Editing a nanobody against a bacterial response regulator

The surface covered by this nanobody lay mostly along one helix of its target, a response regulator from Alphaproteobacteria. Leucines and methionines there made a nonpolar strip bordered by acidic side chains, and the start of another helix and some nearby loops completed the site. All structures and outcomes described here were computed, and none was measured.

Target sequence: MTGPLFQKHILTVEDEPLVAMLLEDMLEQEGAIVVGPSMRLDQAMELAQTRKIDAAILDVNLGGQNSFALAELLKERGVPHLFVTGYGESVRSEAQTDAPILAKPFRVTEVRDVLVRLLSETAGR

Starting nanobody sequence: QVQLQESGGGLVQAGGSLRLSCAVSGIKYSFNAMYWYRQAPGKQRELVAIIRRKGSTAYADSAKGRFTISRDNTKNTVYLQMDNLKPEDTAVYYCNAFDKSNEYWGQGTQVTVSS

Structure prediction before any mutation:
Amino acid sequence: MTGPLFQKHILTVEDEPLVAMLLEDMLEQEGAIVVGPSMRLDQAMELAQTRKIDAAILDVNLGGQNSFALAELLKERGVPHLFVTGYGESVRSEAQTDAPILAKPFRVTEVRDVLVRLLSETAGR
Amino acid sequence: QVQLQESGGGLVQAGGSLRLSCAVSGIKYSFNAMYWYRQAPGKQRELVAIIRRKGSTAYADSAKGRFTISRDNTKNTVYLQMDNLKPEDTAVYYCNAFDKSNEYWGQGTQVTVSS
Repeated sequence: MTGPLFQKHILTVEDEPLVAMLLEDMLEQEGAIVVGPSMRLDQAMELAQTRKIDAAILDVNLGGQNSFALAELLKERGVPHLFVTGYGESVRSEAQTDAPILAKPFRVTEVRDVLVRLLSETAGR
Repeated sequence: QVQLQESGGGLVQAGGSLRLSCAVSGIKYSFNAMYWYRQAPGKQRELVAIIRRKGSTAYADSAKGRFTISRDNTKNTVYLQMDNLKPEDTAVYYCNAFDKSNEYWGQGTQVTVSS
């Protein structure tokens, strides 16, 4: 019942429904509260401004738009995040970010472990 | 020890059908969800279908309308019924599940669809 993600509010931004369900299942098993999942950048931006969010999982490409503006909004609010990217995408050079990046296909346990680390590193903020 | 074992693969002509099975052993409960993936030669592994313990299902676009995921909780077994098979469905098919501690994968079953 308890664990590092228990009752943490995790924003999930992913436009592939199967991947969104996979992430939602992992978060549910950890006892986290899923914000979203959002498939659109405008909806995700609204959630990021109006909801309690402890950390975020961001797909880089949302139907032809990138999520870098959302990542900047989260950074301004002190909300840690990680990117999930499809093969052939480059996040670090384009976004100029220190956020963790996981390439698809990923293991769901990798995502969980990165989230745990992010939350522990930002606990003083 | 938890084990997932796929079966039911084989060679089939285009337009044919196969039913894959994934038997789960080594636990006394069902996973919250079970997943089918496939990996074609030279391609990355892709998620094909999901079934949750509560019964909801979802499919990749390439599988919709042709594949049906189902389960039999009394046998702790998940099925993938594949109809109207096409040569591009040729792949090794894997079943997958996870819990808080681990991810579990079967060793895979080969499906080959001849034209």

Residues are numbered sequentially along each chain, without an antibody numbering scheme. At the start, the binder's Y35, L47, I50 and A58 covered target L18, M21 and L22, while its Y35 and R52 made polar contacts with target D25 and, for R52, E24. From CDR3, F98, K100 and E103 reached target residues around Q29 and V108. Framework Q44 rested against target Y87 and P105. Each design was made from the incumbent, the best design up to that point, and compared with it.

1. The predicted effect of R52->Y on binding, judged against the starting design, was a large reduction. This CDR2 arginine had lain against target M21 and formed salt bridges with E24 and D25. With tyrosine, the complex could not be modelled reliably. A neutral ring cannot pair charges with those acids, which was a likely reason for the loss.

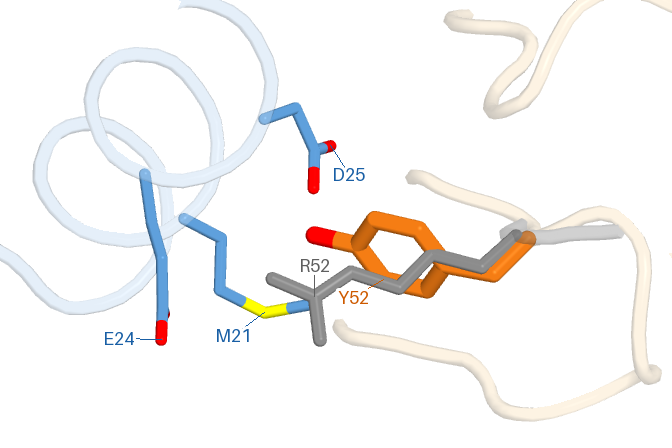
R52->Y overlaid on the earlier design's pose near target M21, E24 and D25, with the old side chain gray, the new one orange and target residues blue. These views use one predicted model apiece and draw its polar contacts as dashes; only those that persist from model to model count as bonds in the text.

2. With I50->W engineered into the binder, the target was predicted to find it a much looser partner. The CDR2 isoleucine had nestled against target L18 and M21, and the tryptophan design had no dependable placement on the target. Both side chains are hydrophobic, so the trouble was probably the bulk of the indole ring.

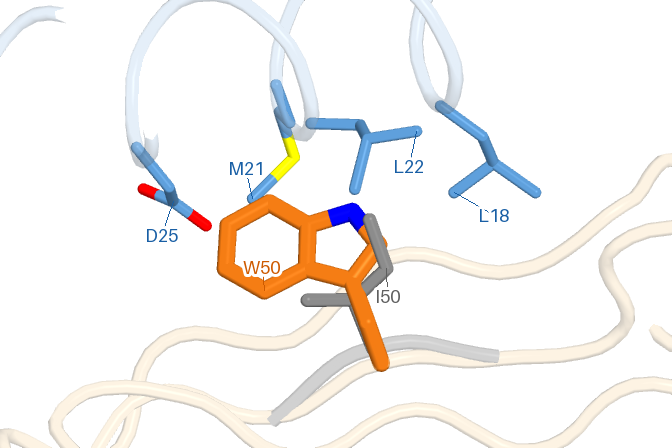
I50->W overlaid on the earlier design's pose, with target L18, M21, L22 and D25.

3. K100->R, compared with the incumbent, produced much tighter predicted binding. The CDR3 lysine had touched target Q29 and E30, with a backbone hydrogen bond to R112. Arginine stayed against Q29, formed a salt bridge with E30 and hydrogen-bonded to the backbone of target T2, plausibly because its broad guanidinium group can serve several acceptors. Elsewhere, binder N32 gained a hydrogen bond to D25, R52 traded its salt bridge with D25 for one with E28, and A58 met P17, while E103 eased away from R107. This design became the incumbent.

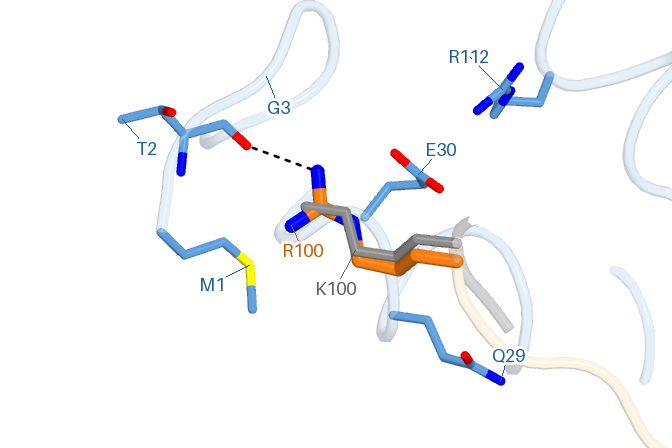
K100->R with target T2, Q29, E30 and R112.

4. In the model, F98->R lowered affinity. The CDR3 phenylalanine had spanned target L22, D25, M26, Q29 and V108, and its backbone had hydrogen-bonded to Q29. Arginine kept only the contact with V108, and binder R100 lost its hold on Q29 and E30. A slender, flexible side chain apparently could not cover the space between the two helices as the ring had.

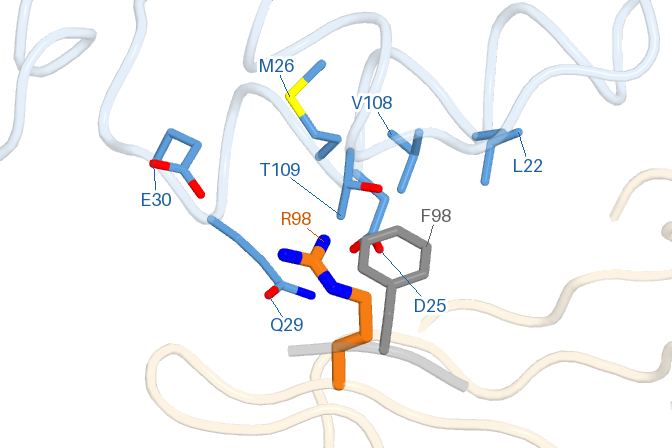
F98->R with target L22, D25, M26, Q29 and V108.

5. D99->Y was predicted to be strongly unfavorable for binding. Old and new side chains alike only grazed target Q29, so direct contacts did not explain the result. Both CDR3 neighbors suffered, however: F98 lost target L22, and R100 lost its hydrogen bond to T2. The aspartate may have helped to shape the loop.

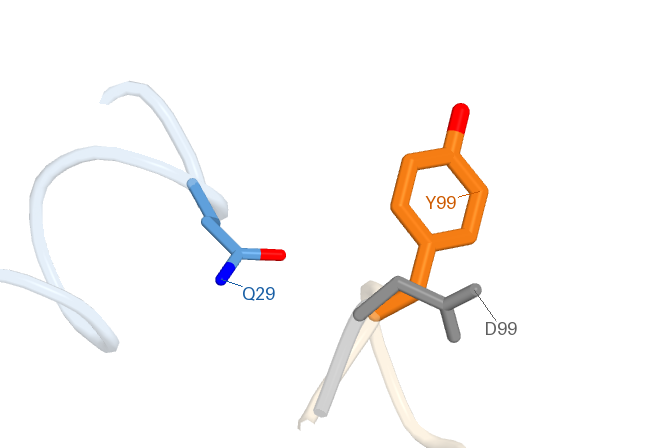
D99->Y beside target Q29.

6. The F98->V design was built from the incumbent, and toward the target it was expected to be by far the weaker binder. No trustworthy complex emerged. Valine kept the position hydrophobic, but it was presumably too short to reach from target L22 and M26 across to V108.

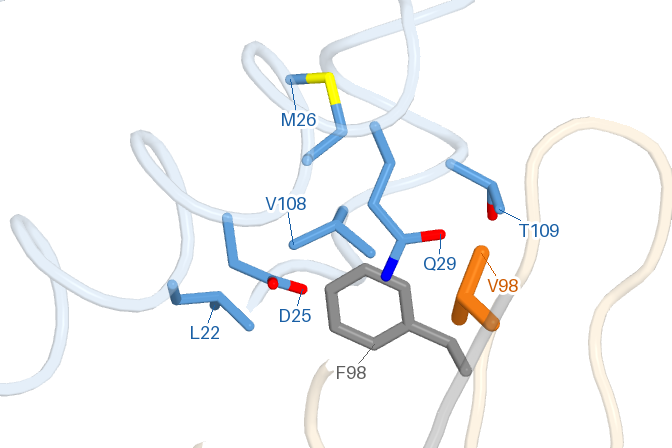
F98->V with target L22, M26, Q29 and V108.

7. The computed effect of Y59->H, judged against the incumbent, was about neutral. Either ring at this CDR2 position merely brushed target L18, so there was little direct interaction to change. Neighboring A58 lost its contacts with target P17 and M21 at no evident cost. The incumbent was retained.

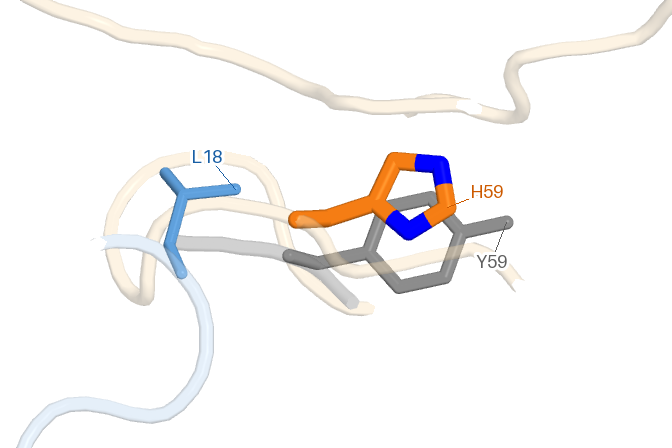
Y59->H beside target L18.

8. Given I50->E, the binder was predicted to be a far looser partner for the target, and its position in the complex became uncertain. The edit put a carboxylate where isoleucine had met target L18 and M21. Burying a charge against nonpolar side chains is costly, and the acids along the same helix may have added repulsion.

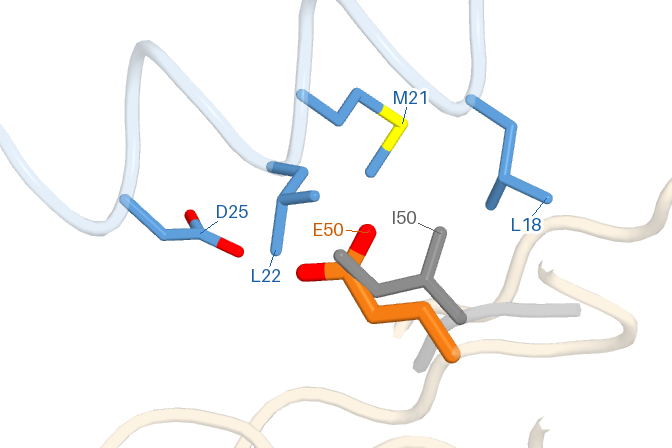
I50->E with target L18, M21, L22 and D25.

9. S56->N + R100->G produced much looser modelled binding than the incumbent, with no reliable docking arrangement. Serine in CDR2 had scarcely reached target M21, whereas R100 had engaged T2, Q29 and E30. Removing the arginine side chain seemed the likelier cause, although the paired edits could not be judged separately.

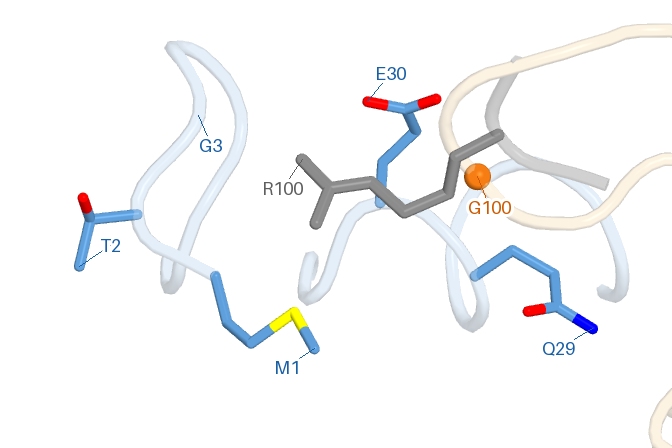
R100->G with target T2, Q29 and E30.

10. E103->D left predicted affinity essentially unchanged. In this incumbent, the CDR3 glutamate made only glancing contact with target R107, V108 and T109, and the shorter aspartate just skimmed R107. Keeping the negative charge while trimming a loosely engaged side chain seemed to matter little. The glutamate stayed.

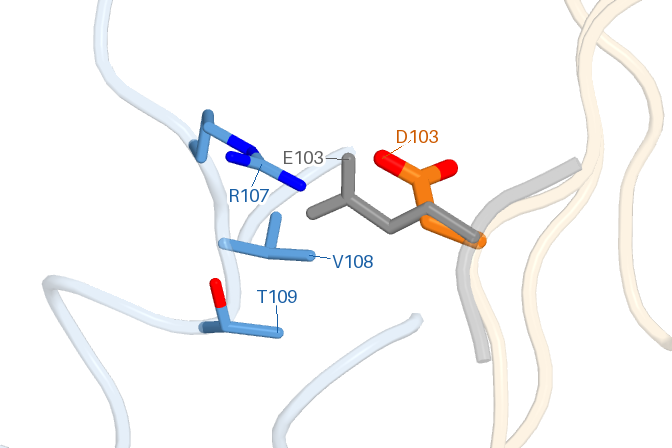
E103->D with target R107, V108 and T109.

11. F98->L was highly unfavorable for binding in the prediction. Leucine still touched target M26 and V108 but gave up L22, D25 and Q29. Binder A33 and Y35 picked up contact with D25, and L47 with L22, yet R100 again lost Q29 and E30. Even a sizeable hydrophobic side chain fell short, suggesting that the ring's shape mattered and perhaps helped position R100.

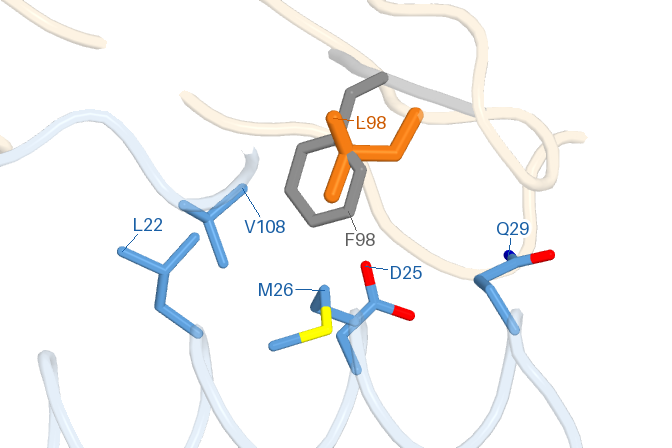
F98->L with target L22, D25, M26, Q29 and V108.

12. Built from the incumbent, the S56->R design was predicted to be the stronger binder. Where serine had hardly met target M21, arginine lay against it and formed a salt bridge with E24. Binder A33 also gained contact with D25. Arginine's hydrocarbon stem and charged tip appeared well suited to a spot where a methionine adjoined an acid. This design became the incumbent, carrying R56 and R100.

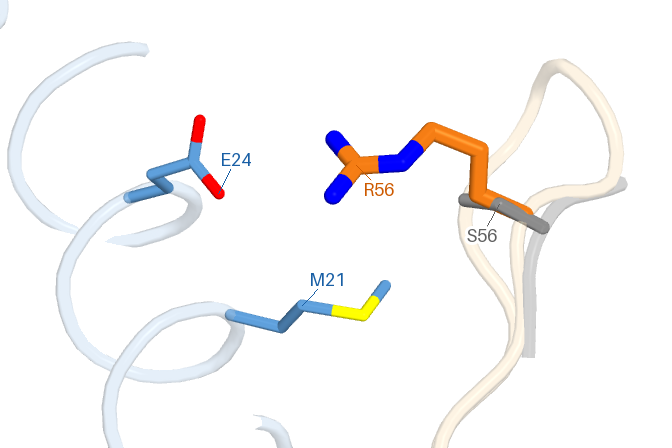
S56->R with target M21 and E24.

13. Against that incumbent, the expected effect of R56->H + D99->L was a large reduction in binding. Histidine, shorter and mostly uncharged, lost the salt bridge with target E24 and only grazed M21. Leucine remained as marginal to Q29 as aspartate had been, while binder N32 and A33 withdrew from D25. Either edit could have been responsible, since R56 had helped and an earlier replacement of D99 had hurt.

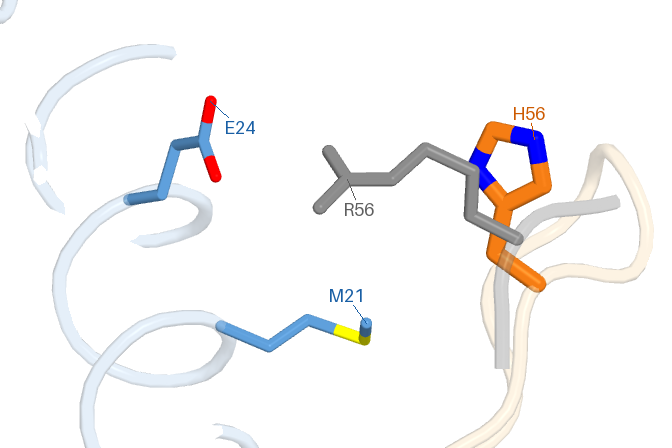
R56->H with target M21 and E24.

14. With Y35->K + F98->M, the target was predicted to find the binder a much looser partner. Lysine in CDR1 kept tyrosine's contact with target L22 and turned its hydrogen bond to D25 into a salt bridge. Methionine, though, made only faint contact with D25, Q29, V108 and T109, and binder N32 and R100 slipped off Q29. The loss resembled those of other F98 replacements, but lysine's own effect was not isolated. A new salt bridge was no guarantee of a better design.

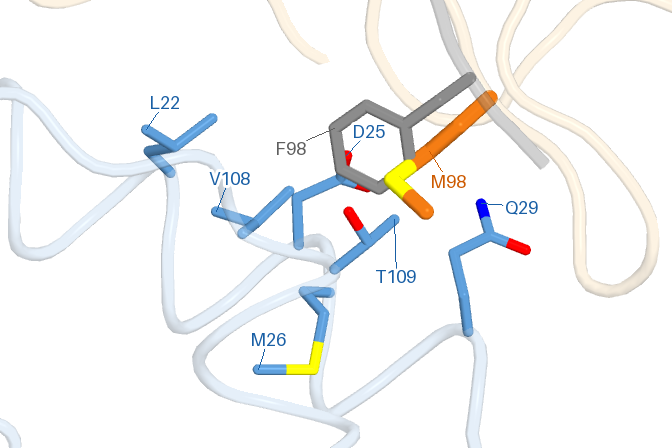
F98->M with target L22, D25, M26, Q29 and V108.

15. R100->Q, compared with the incumbent, produced far looser computed binding. Glutamine kept the backbone hydrogen bond that arginine made to target R112 in this incumbent, and it bonded to the backbone of Q29, but the salt bridge with E30 disappeared. Binder N32 and A33 also lost contact with D25. Together with the earlier lysine comparison, this suggested that both the charge and the shape of arginine counted.

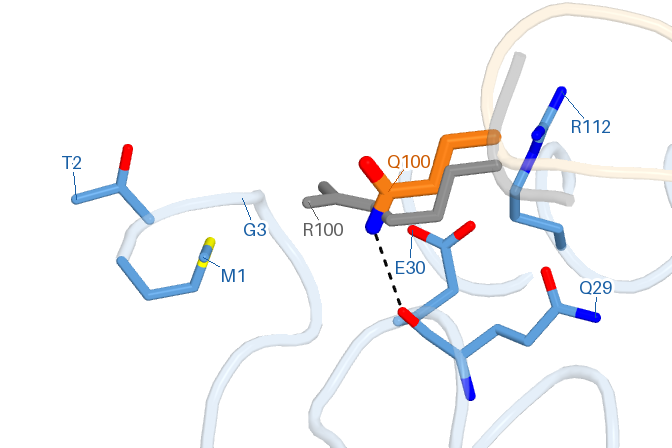
R100->Q with target Q29, E30 and R112.

16. I50->T + Y59->V raised predicted affinity. Threonine preserved isoleucine's contacts with target L18 and M21, and valine stayed at the fringe of L18, as tyrosine had. Binder R52 shifted from resting against M21 to hydrogen-bonding with its backbone and lying against D25, while A33 lost D25 and A58 lost P17. The smaller side chains may have let CDR2 settle differently, but neither edit could be credited alone. Both were carried forward in the new incumbent.

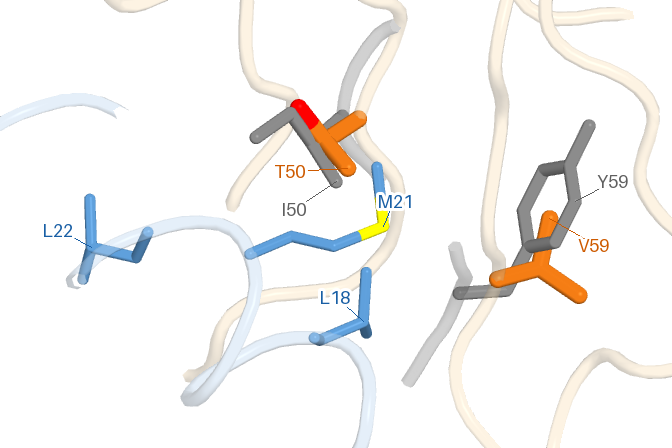
I50->T + Y59->V with target L18, M21 and L22.

17. A33->Y + E103->Q was modelled as very unfavorable for binding, and the complex could not be placed with confidence. The CDR1 alanine had sat just at the edge of target D25, while E103 formed a salt bridge with R107 in this incumbent. Tyrosine may have crowded the helix, and glutamine removed the charge needed for that bridge. Their shares in the loss remained unknown.

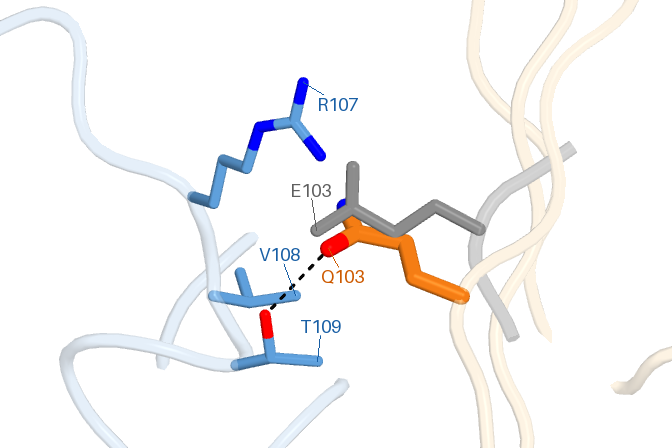
E103->Q with target R107, V108 and T109.

18. The T57->I + F98->K design, built from the incumbent, was predicted to be much the weaker binder. Isoleucine in CDR2 came no more than fleetingly into contact with target M21, like the threonine before it. Lysine kept V108 and the backbone hydrogen bond to Q29 but abandoned L22, D25 and M26, and binder R52 lost its bond to the M21 backbone. The missing ring was the likelier cause, though T57->I was not tested alone.

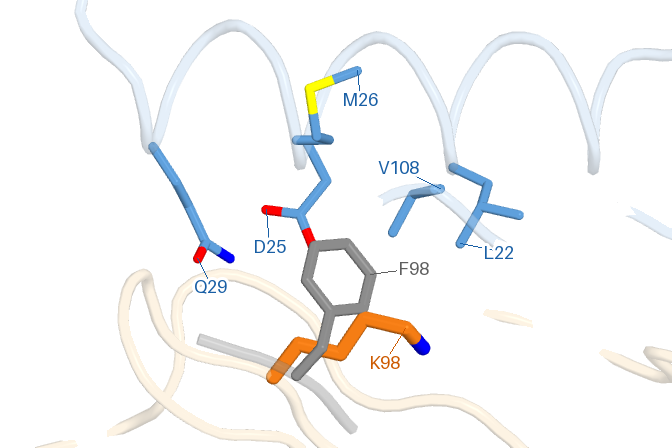
F98->K with target L22, D25, M26, Q29 and V108.

19. The predicted effect of R52->A, judged against the incumbent, was a steep reduction in binding. Arginine had formed salt bridges with target E24 and E28, lain against D25 and hydrogen-bonded to the backbone of M21. Alanine made no lasting contact, and binder N32 lost its grip on D25 as well. Since both a large and a small neutral replacement had fared badly, this position appeared to need a long, positively charged side chain.

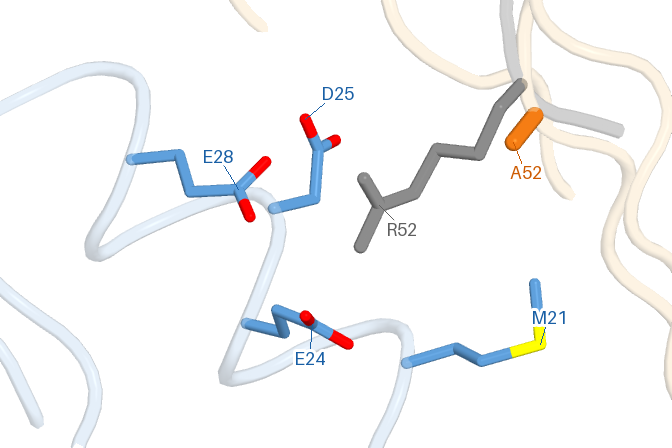
R52->A with target M21, E24, D25 and E28.

The best design overall was design 16, which carried I50->T + S56->R + Y59->V + K100->R. It was predicted to bind far better than the starting nanobody, and its interface was modelled with confidence.

Final nanobody sequence: QVQLQESGGGLVQAGGSLRLSCAVSGIKYSFNAMYWYRQAPGKQRELVATIRRKGRTAVADSAKGRFTISRDNTKNTVYLQMDNLKPEDTAVYYCNAFDRSNEYWGQGTQVTVSS

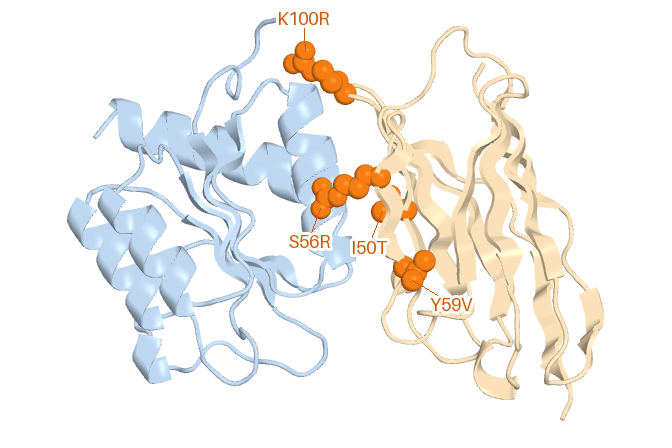
The whole final complex, with the target pale blue, the binder pale orange and the side chains that differ from the start shown as orange spheres.

Against this target, the predictions favored a binder that covered the nonpolar strip and met its acidic border with arginines. Binder R52 paired with target E24 and E28, R56 with E24 while lying against M21, and R100 with E30. At the center they favored phenylalanine at binder position 98, spanning target L22, M26 and V108, and every design that replaced it fell behind. At binder position 50, facing target L18 and M21, they favored a modest, uncharged side chain: isoleucine or, alongside V59, threonine.

Around this core, binder N32 and Y35 hydrogen-bonded to target D25, and framework Q44 and L47 supplied further contact, although none of these was edited alone. Binder position 103 accepted either acid near target R107, and position 59 tolerated change. The predictions argued against removing the arginines' charges, giving up the ring at 98, placing a bulky ring or an acid at 50, and replacing D99 with a large hydrophobic residue, even though that aspartate hardly met the target.